Binding a HicA Family Toxin with an Antibody Fv

A surface that mixes exposed hydrophobic side chains, backbone polar groups and positive charges poses a chemical problem: a binder must cover the greasy parts without stranding the polar ones. Here that surface belonged to a HicA family addiction module toxin from the Parcubacteria group. All structures and binding effects were computed rather than measured.

Target sequence: MKPAEMLRVLLKAGFVIIRTRGSHILLRHPVTKRATTVLMHSGDLYRRTIANTLKQAGLPVKEFLRLLKH

Starting antibody Fv: VH: QVQLVQSGAEVKKPGSSVKVSCKASGGFSSRQLTSWVRQAPGQGLEWMGGIYPGFGIINYAQKFQGRVTITADESTSTAYMELSSLRSEDTAVYYCARGDNFDDDDDYYRYYALDIWGQGTTVTVSS VL: QSALTQPASVSASPGQSITISCTGTSSSDIDYDYVSWYQQHPGKAPKLLIFDVNKRPSGVSHRFSGSKSGNTASLTISGLQAEDEADYYCSSNAPYNKIVFGTGTKVTVL

Folding the sequences together gives this model.
Amino acid sequence: MKPAEMLRVLLKAGFVIIRTRGSHILLRHPVTKRATTVLMHSGDLYRRTIANTLKQAGLPVKEFLRLLKH
Amino acid sequence: QVQLVQSGAEVKKPGSSVKVSCKASGGFSSRQLTSWVRQAPGQGLEWMGGIYPGFGIINYAQKFQGRVTITADESTSTAYMELSSLRSEDTAVYYCARGDNFDDDDDYYRYYALDIWGQGTTVTVSS
Amino acid sequence: QSALTQPASVSASPGQSITISCTGTSSSDIDYDYVSWYQQHPGKAPKLLIFDVNKRPSGVSHRFSGSKSGNTASLTISGLQAEDEADYYCSSNAPYNKIVFGTGTKVTVL
Repeated sequence: MKPAEMLRVLLKAGFVIIRTRGSHILLRHPVTKRATTVLMHSGDLYRRTIANTLKQAGLPVKEFLRLLKH
Repeated sequence: QVQLVQSGAEVKKPGSSVKVSCKASGGFSSRQLTSWVRQAPGQGLEWMGGIYPGFGIINYAQKFQGRVTITADESTSTAYMELSSLRSEDTAVYYCARGDNFDDDDDYYRYYALDIWGQGTTVTVSS
Repeated sequence: QSALTQPASVSASPGQSITISCTGTSSSDIDYDYVSWYQQHPGKAPKLLIFDVNKRPSGVSHRFSGSKSGNTASLTISGLQAEDEADYYCSSNAPYNKIVFGTGTKVTVL
């Protein structure tokens, strides 16, 4: 999966882009206050990176897969 | 200094559409959100939606979902907002705005703090 | 209805200080860590005064300051001057990458 796809999922999950610095995008959920970072690059995300992003975001895998569909 | 220059005032009939342009004189960064904000006469500011062109991200306020289309053309450094099925209550000044770098770090942008605004485009909807 | 409520108007004499409140409702999902404030003179576009609750962009007077407590952000204008007569709006983030503006406050310099 590409970084842009992860970014779209986080936005659909209610996250807000707070700031960018270079290729780093910081997102935060206004209600849960959880934050996570997406590094925008041309390659696919490693499986471990996907898992860490979801864990930091507090986004369950079921919800992640559901949001990917849209 | 960066400027956002908007297209001129428009008078429209109910049921028609309007497309407002917003050109960035200092170039168009894929990392910057361009927001559209309107203000009806004597009323407050109302966020309509925004676009992050480099990320392919477009968000609309729920009130405008289905009537508003926000696009961007990076080659001309121009963003567009099109509002369809116009009604008299859509009479307003329409602004484009974006967040820019507030620090000396050229690569540090804030999306939610709108420090650069266009001059506004007056849209009047009357029969 | 707006999720961020401001007083409709505030007035004071030159040299005095005023404070404008910006309060969320209990049903709003507003991020009070990322409140911005805007000044708008008649017929002009808004101007950013404060971001991140209490930070000033370059070129904004130190007479403008911001704070928050709970569901309320505040803008304070000290040493009130005639040119401060304008409309003032708060804003913040809501879920799904949305921006929400407050109801607006007209400041009158007596």

Numbering ran sequentially along each chain, and binder residues are marked VH or VL. In the starting model, VH loops covered target Leu7, Leu11, Ile17 and Ile18, while VL loops met target Gly14, Val16, Arg28 and their neighbours. Each mutant was made from, and compared with, the best design so far, called the template.

When VL Asp31Phe was made, predicted binding went down. The aspartate, in CDR-L1, had formed salt bridges with target Arg28 and Lys33 and rested against target Pro30. The phenylalanine could not be placed reliably, so the likely cost, a lost negative charge beside a basic patch, was inferred from the template alone.

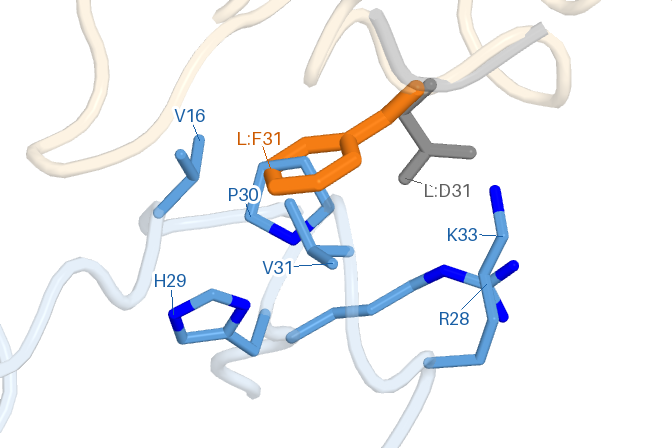
VL Asp31Phe is laid onto the template's pose, with the old side chain gray, the new one orange, and target residues including Arg28, Pro30 and Lys33 blue. In every panel, a dashed line is a polar contact in that particular model; only those that persist from model to model count as bonds in the text.

Relative to the template, VL Asn93Val seemed to leave modelled complex formation unaffected. Both side chains, in CDR-L3, lay against target Val16, while VL Tyr96 lost its contact with target Ala13. Greater hydrophobicity alone apparently offered little here, and the asparagine stayed.

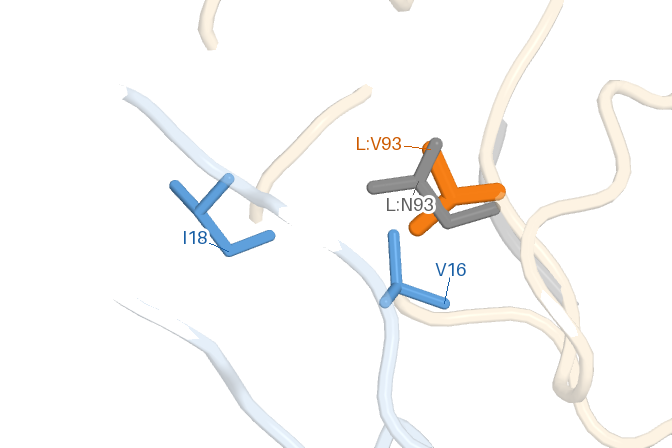
VL Asn93Val is shown with target Val16 and Ile18.

The VH Tyr112Thr mutant was predicted to engage the target more strongly than the template did. Threonine kept this CDR-H3 position in contact with target Ile18. Its neighbour VH Tyr111 gained packing and a backbone hydrogen bond with that same isoleucine, and VH Asp107 settled against target Gly22, although VL Tyr96 left target Ala13. The smaller side chain may have let the loop pair with the target strand. This mutant became the template.

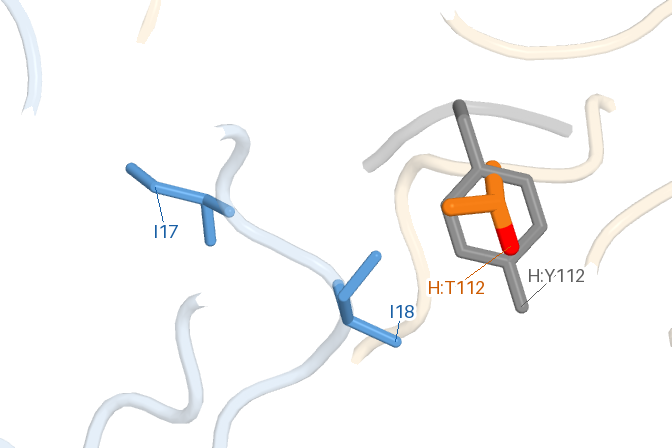
VH Tyr112Thr is shown with target Ile17 and Ile18.

Next to the new template, VH Tyr111Ile bound worse in the prediction. Like the tyrosine, isoleucine touched target Ile17 and Ile18 and kept the backbone hydrogen bond to the latter, so the contacts did not explain the loss. A broad ring might simply have covered the strand better.

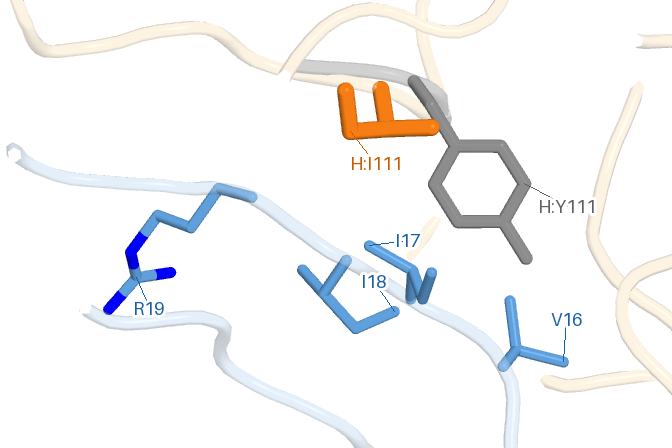
VH Tyr111Ile is shown beside target Val16 through Arg19.

There was reason to expect that VL Tyr34Asp made binding much weaker. The CDR-L1 tyrosine had lain against target Ile18 and Arg28, and no dependable placement emerged for the aspartate. An acid might seem a natural partner for arginine, but it probably removed useful aromatic surface and put a charge beside a hydrophobic side chain, where shedding water is costly.

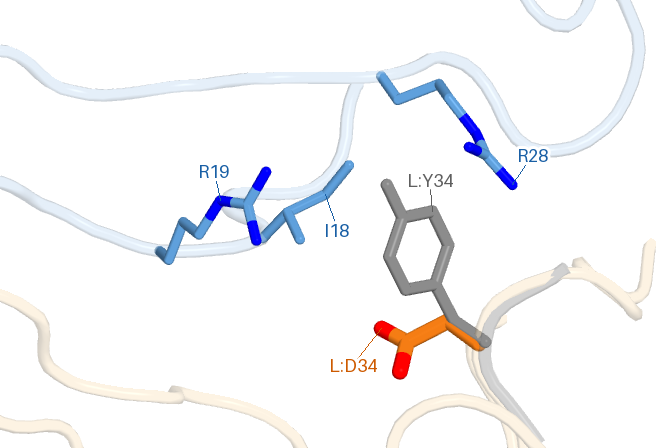
VL Tyr34Asp is shown with target Ile18, Arg19 and Arg28.

With VL Asn93Gly, computed binding came out weaker than for the template. Asparagine had packed against target Val16, which glycine hardly reached. New contacts elsewhere, including VH Phe55 with target Met40 and a hydrogen bond from VH Tyr108 to target Arg19, did not compensate. Glycine probably left a gap and loosened the loop.

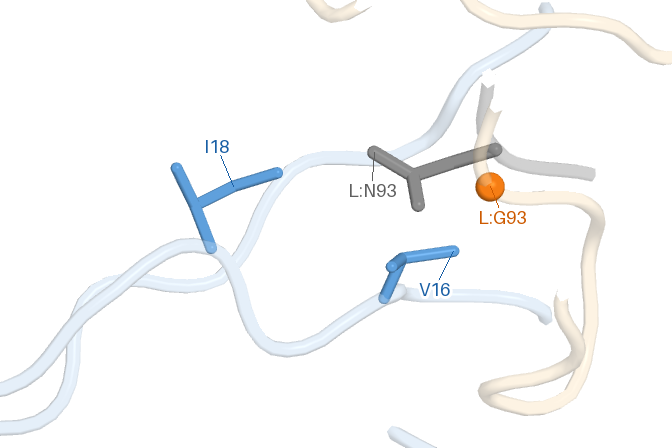
VL Asn93Gly is shown with target Val16 and Ile18.

When VH Ser29Phe was introduced, predicted binding stayed put. Neither residue at this CDR-H1 position made a lasting contact with the target, so the added ring presumably had nothing to cover. The substitution was not kept.

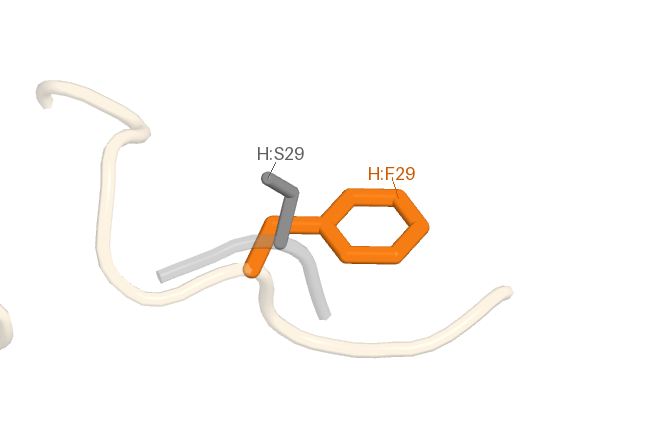
VH Ser29Phe is shown with no target residue close enough to be drawn.

VL Pro95Ser appeared to leave modelled complex formation about where the template had it. The CDR-L3 proline had touched target Gly14 and Pro30. Serine kept only the glycine contact but added a hydrogen bond to its backbone. Meanwhile, VL Asp29 lost its packing with target Val31, as did VL Asp31 with target Arg28. Gains and losses may have cancelled, and the template stood.

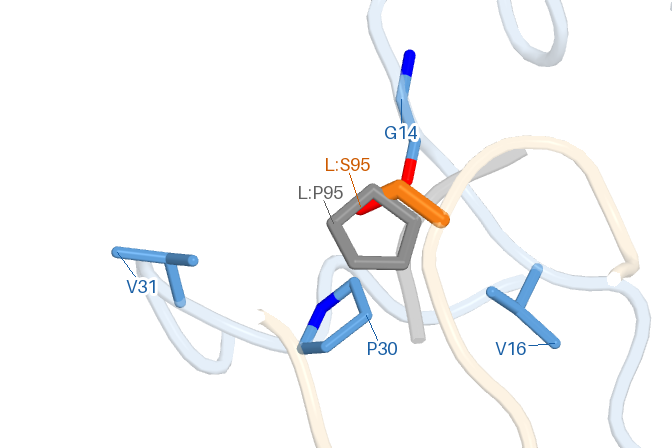
VL Pro95Ser is shown with target Gly14, Val16, Pro30 and Val31.

The VL Pro95Ile mutant engaged the target more strongly than the template in the prediction. Isoleucine stayed against target Gly14 and reached target His29 in place of Pro30. Nearby, VL Asn97 gained contacts with target Leu11 and Val16, although VL Asp31 lost its packing with target Arg28. A larger nonpolar side chain seemed to seat the loop better than proline or serine, and it was carried forward.

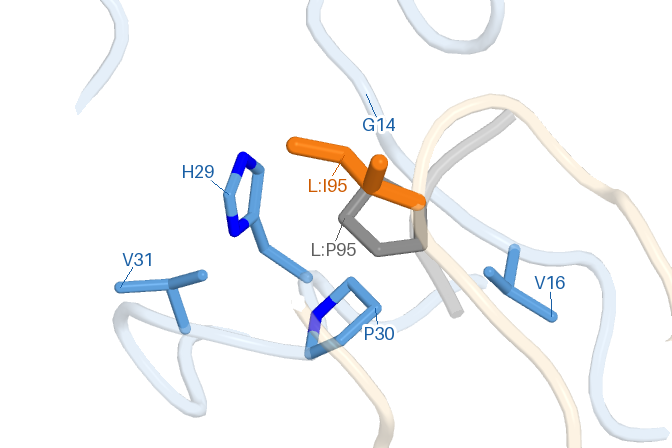
VL Pro95Ile is shown with target residues including Gly14, His29 and Pro30.

Next to that template, VL Asn93Pro was predicted to bind better. Proline preserved the contact with target Val16, while VL Asn97 gained a backbone hydrogen bond with target Phe15 and packing against target Ile17. VL Tyr34 lost contact with target Arg28. Since valine had been neutral and glycine harmful on earlier templates, the benefit plausibly came from proline restraining the backbone in a suitable shape. The substitution joined the template.

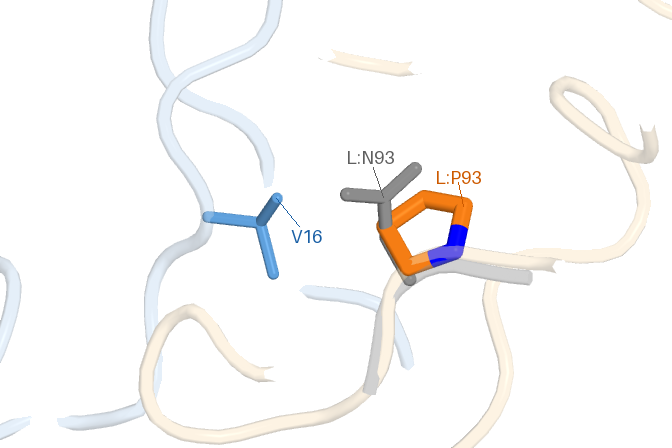
VL Asn93Pro is shown with target Val16.

VL Asp29Asn was expected to make binding neither stronger nor weaker. The aspartate had only grazed target Pro30 and Val31, and asparagine sat more fully against the valine. Charge seemed to matter little at this edge of CDR-L1, where there was no salt bridge to lose. The template was unchanged.

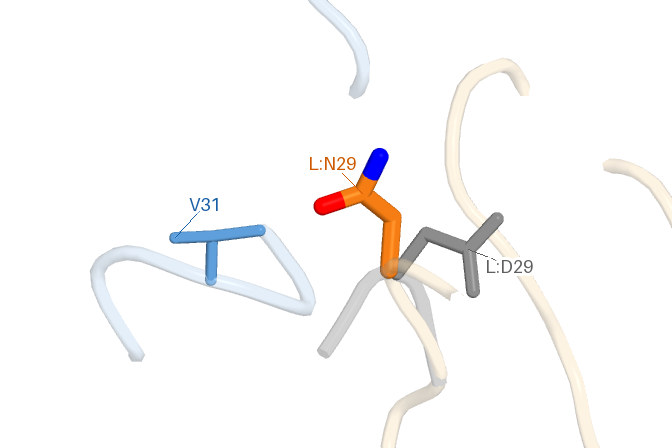
VL Asp29Asn is shown with target Val31.

With VH Arg31Gln, computed binding came out about equal to the template's. Both residues, in CDR-H1, hydrogen bonded to the backbone of target Gly22, though VH Phe55 lost contact with target Thr20 in the mutant. A neutral polar side chain apparently served as well as a charged one, and the arginine remained.

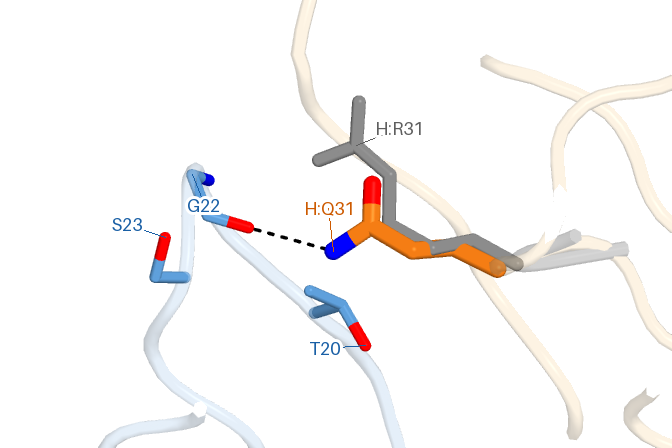
VH Arg31Gln is shown with target Thr20, Gly22 and Ser23.

When VL Asn97Met was made, predicted binding fell sharply. Methionine still lay against target Leu11, Val16 and Ile17, but the hydrogen bonds to the backbone of target Phe15 and Ile17 disappeared. VL Tyr96 also lost its backbone bond with target Gly14, and VL Ile95 left target His29, while VL Tyr34 regained target Arg28. The short amide had probably anchored CDR-L3 in a way that hydrophobic contact could not replace.

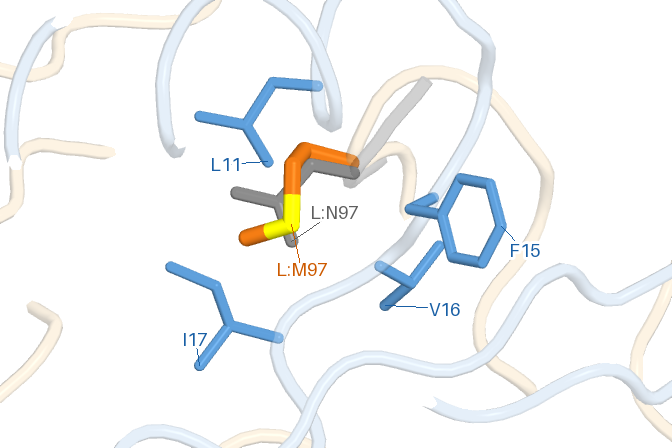
VL Asn97Met is shown with target Leu11, Phe15, Val16 and Ile17.

Relative to the template, VH Ile57Met seemed to disfavor modelled complex formation. Either residue, in CDR-H2, covered target Leu7 and Leu11. Elsewhere, VL Asn97 lost its packing with target Ile17 and VL Asp29 gained contact with target Val31. These shifts gave no clear explanation, though flexible methionine may have fitted the helix less snugly than branched isoleucine.

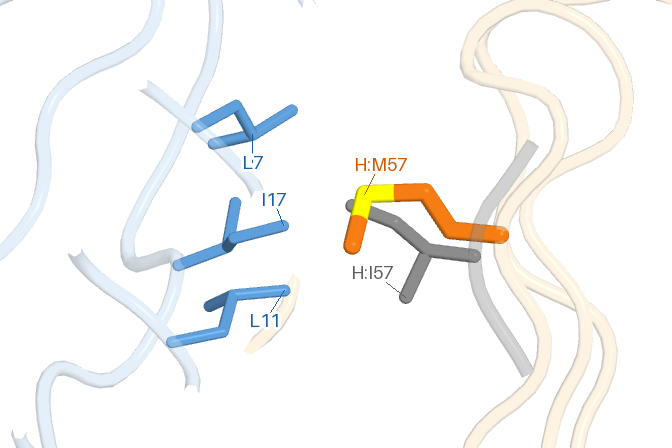
VH Ile57Met is shown with target Leu7, Leu11 and Ile17.

The VL Tyr96Phe mutant was predicted to engage the target about as strongly as the template did. Both CDR-L3 residues rested against target Lys12 and Gly14 and made the same backbone hydrogen bond with the glycine. The hydroxyl therefore appeared dispensable, but its removal offered no gain and was not kept.

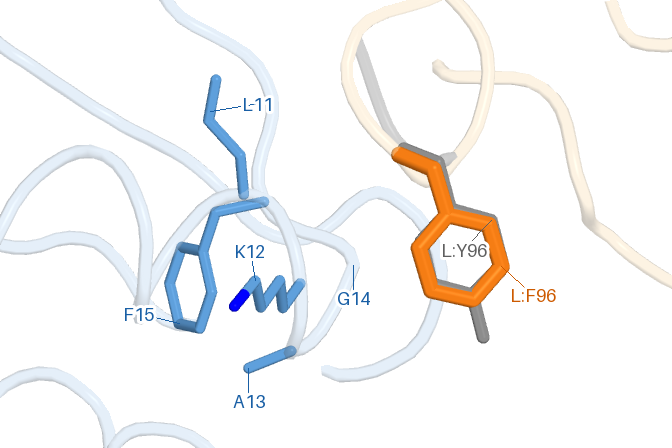
VL Tyr96Phe is shown beside target Leu11 through Phe15.

The best design overall combined VH Tyr112Thr with VL Asn93Pro/Pro95Ile. It was predicted to bind far better than the starting Fv, and its interface was modelled with confidence.

Final sequence: VH: QVQLVQSGAEVKKPGSSVKVSCKASGGFSSRQLTSWVRQAPGQGLEWMGGIYPGFGIINYAQKFQGRVTITADESTSTAYMELSSLRSEDTAVYYCARGDNFDDDDDYYRYTALDIWGQGTTVTVSS VL: QSALTQPASVSASPGQSITISCTGTSSSDIDYDYVSWYQQHPGKAPKLLIFDVNKRPSGVSHRFSGSKSGNTASLTISGLQAEDEADYYCSSPAIYNKIVFGTGTKVTVL

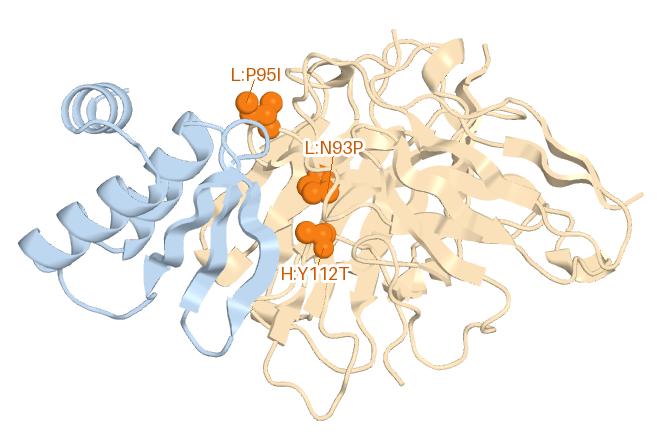
The whole final complex is shown with the target pale blue, the binder pale orange, and the substituted side chains as orange spheres.

Taken together, the predictions favored a binder that hydrogen bonded to the target backbone between Gly14 and Gly22 while covering the hydrophobic side chains alongside. In CDR-H3, that meant an aromatic ring at VH 111 and threonine in preference to tyrosine at VH 112. In CDR-L3, it meant proline at VL 93, isoleucine at VL 95, either tyrosine or phenylalanine at VL 96, and especially asparagine at VL 97. Around this core, they favored tyrosine at VL 34 over target Ile18, isoleucine at VH 57 against the target helix, and an acid at VL 31 facing target Arg28. VL Asp33 and VH Tyr52, Phe55, Asp107, Tyr108 and Tyr109 also contacted the target but were never varied.

The predictions argued against trading the anchoring amide or the salt-bridging acid for a hydrophobic residue, putting an acid at VL 34, removing the ring at VH 111, or introducing glycine at VL 93 or methionine at VH 57. Adding bulk away from the target or removing a charge that lacked a partner brought no predicted benefit.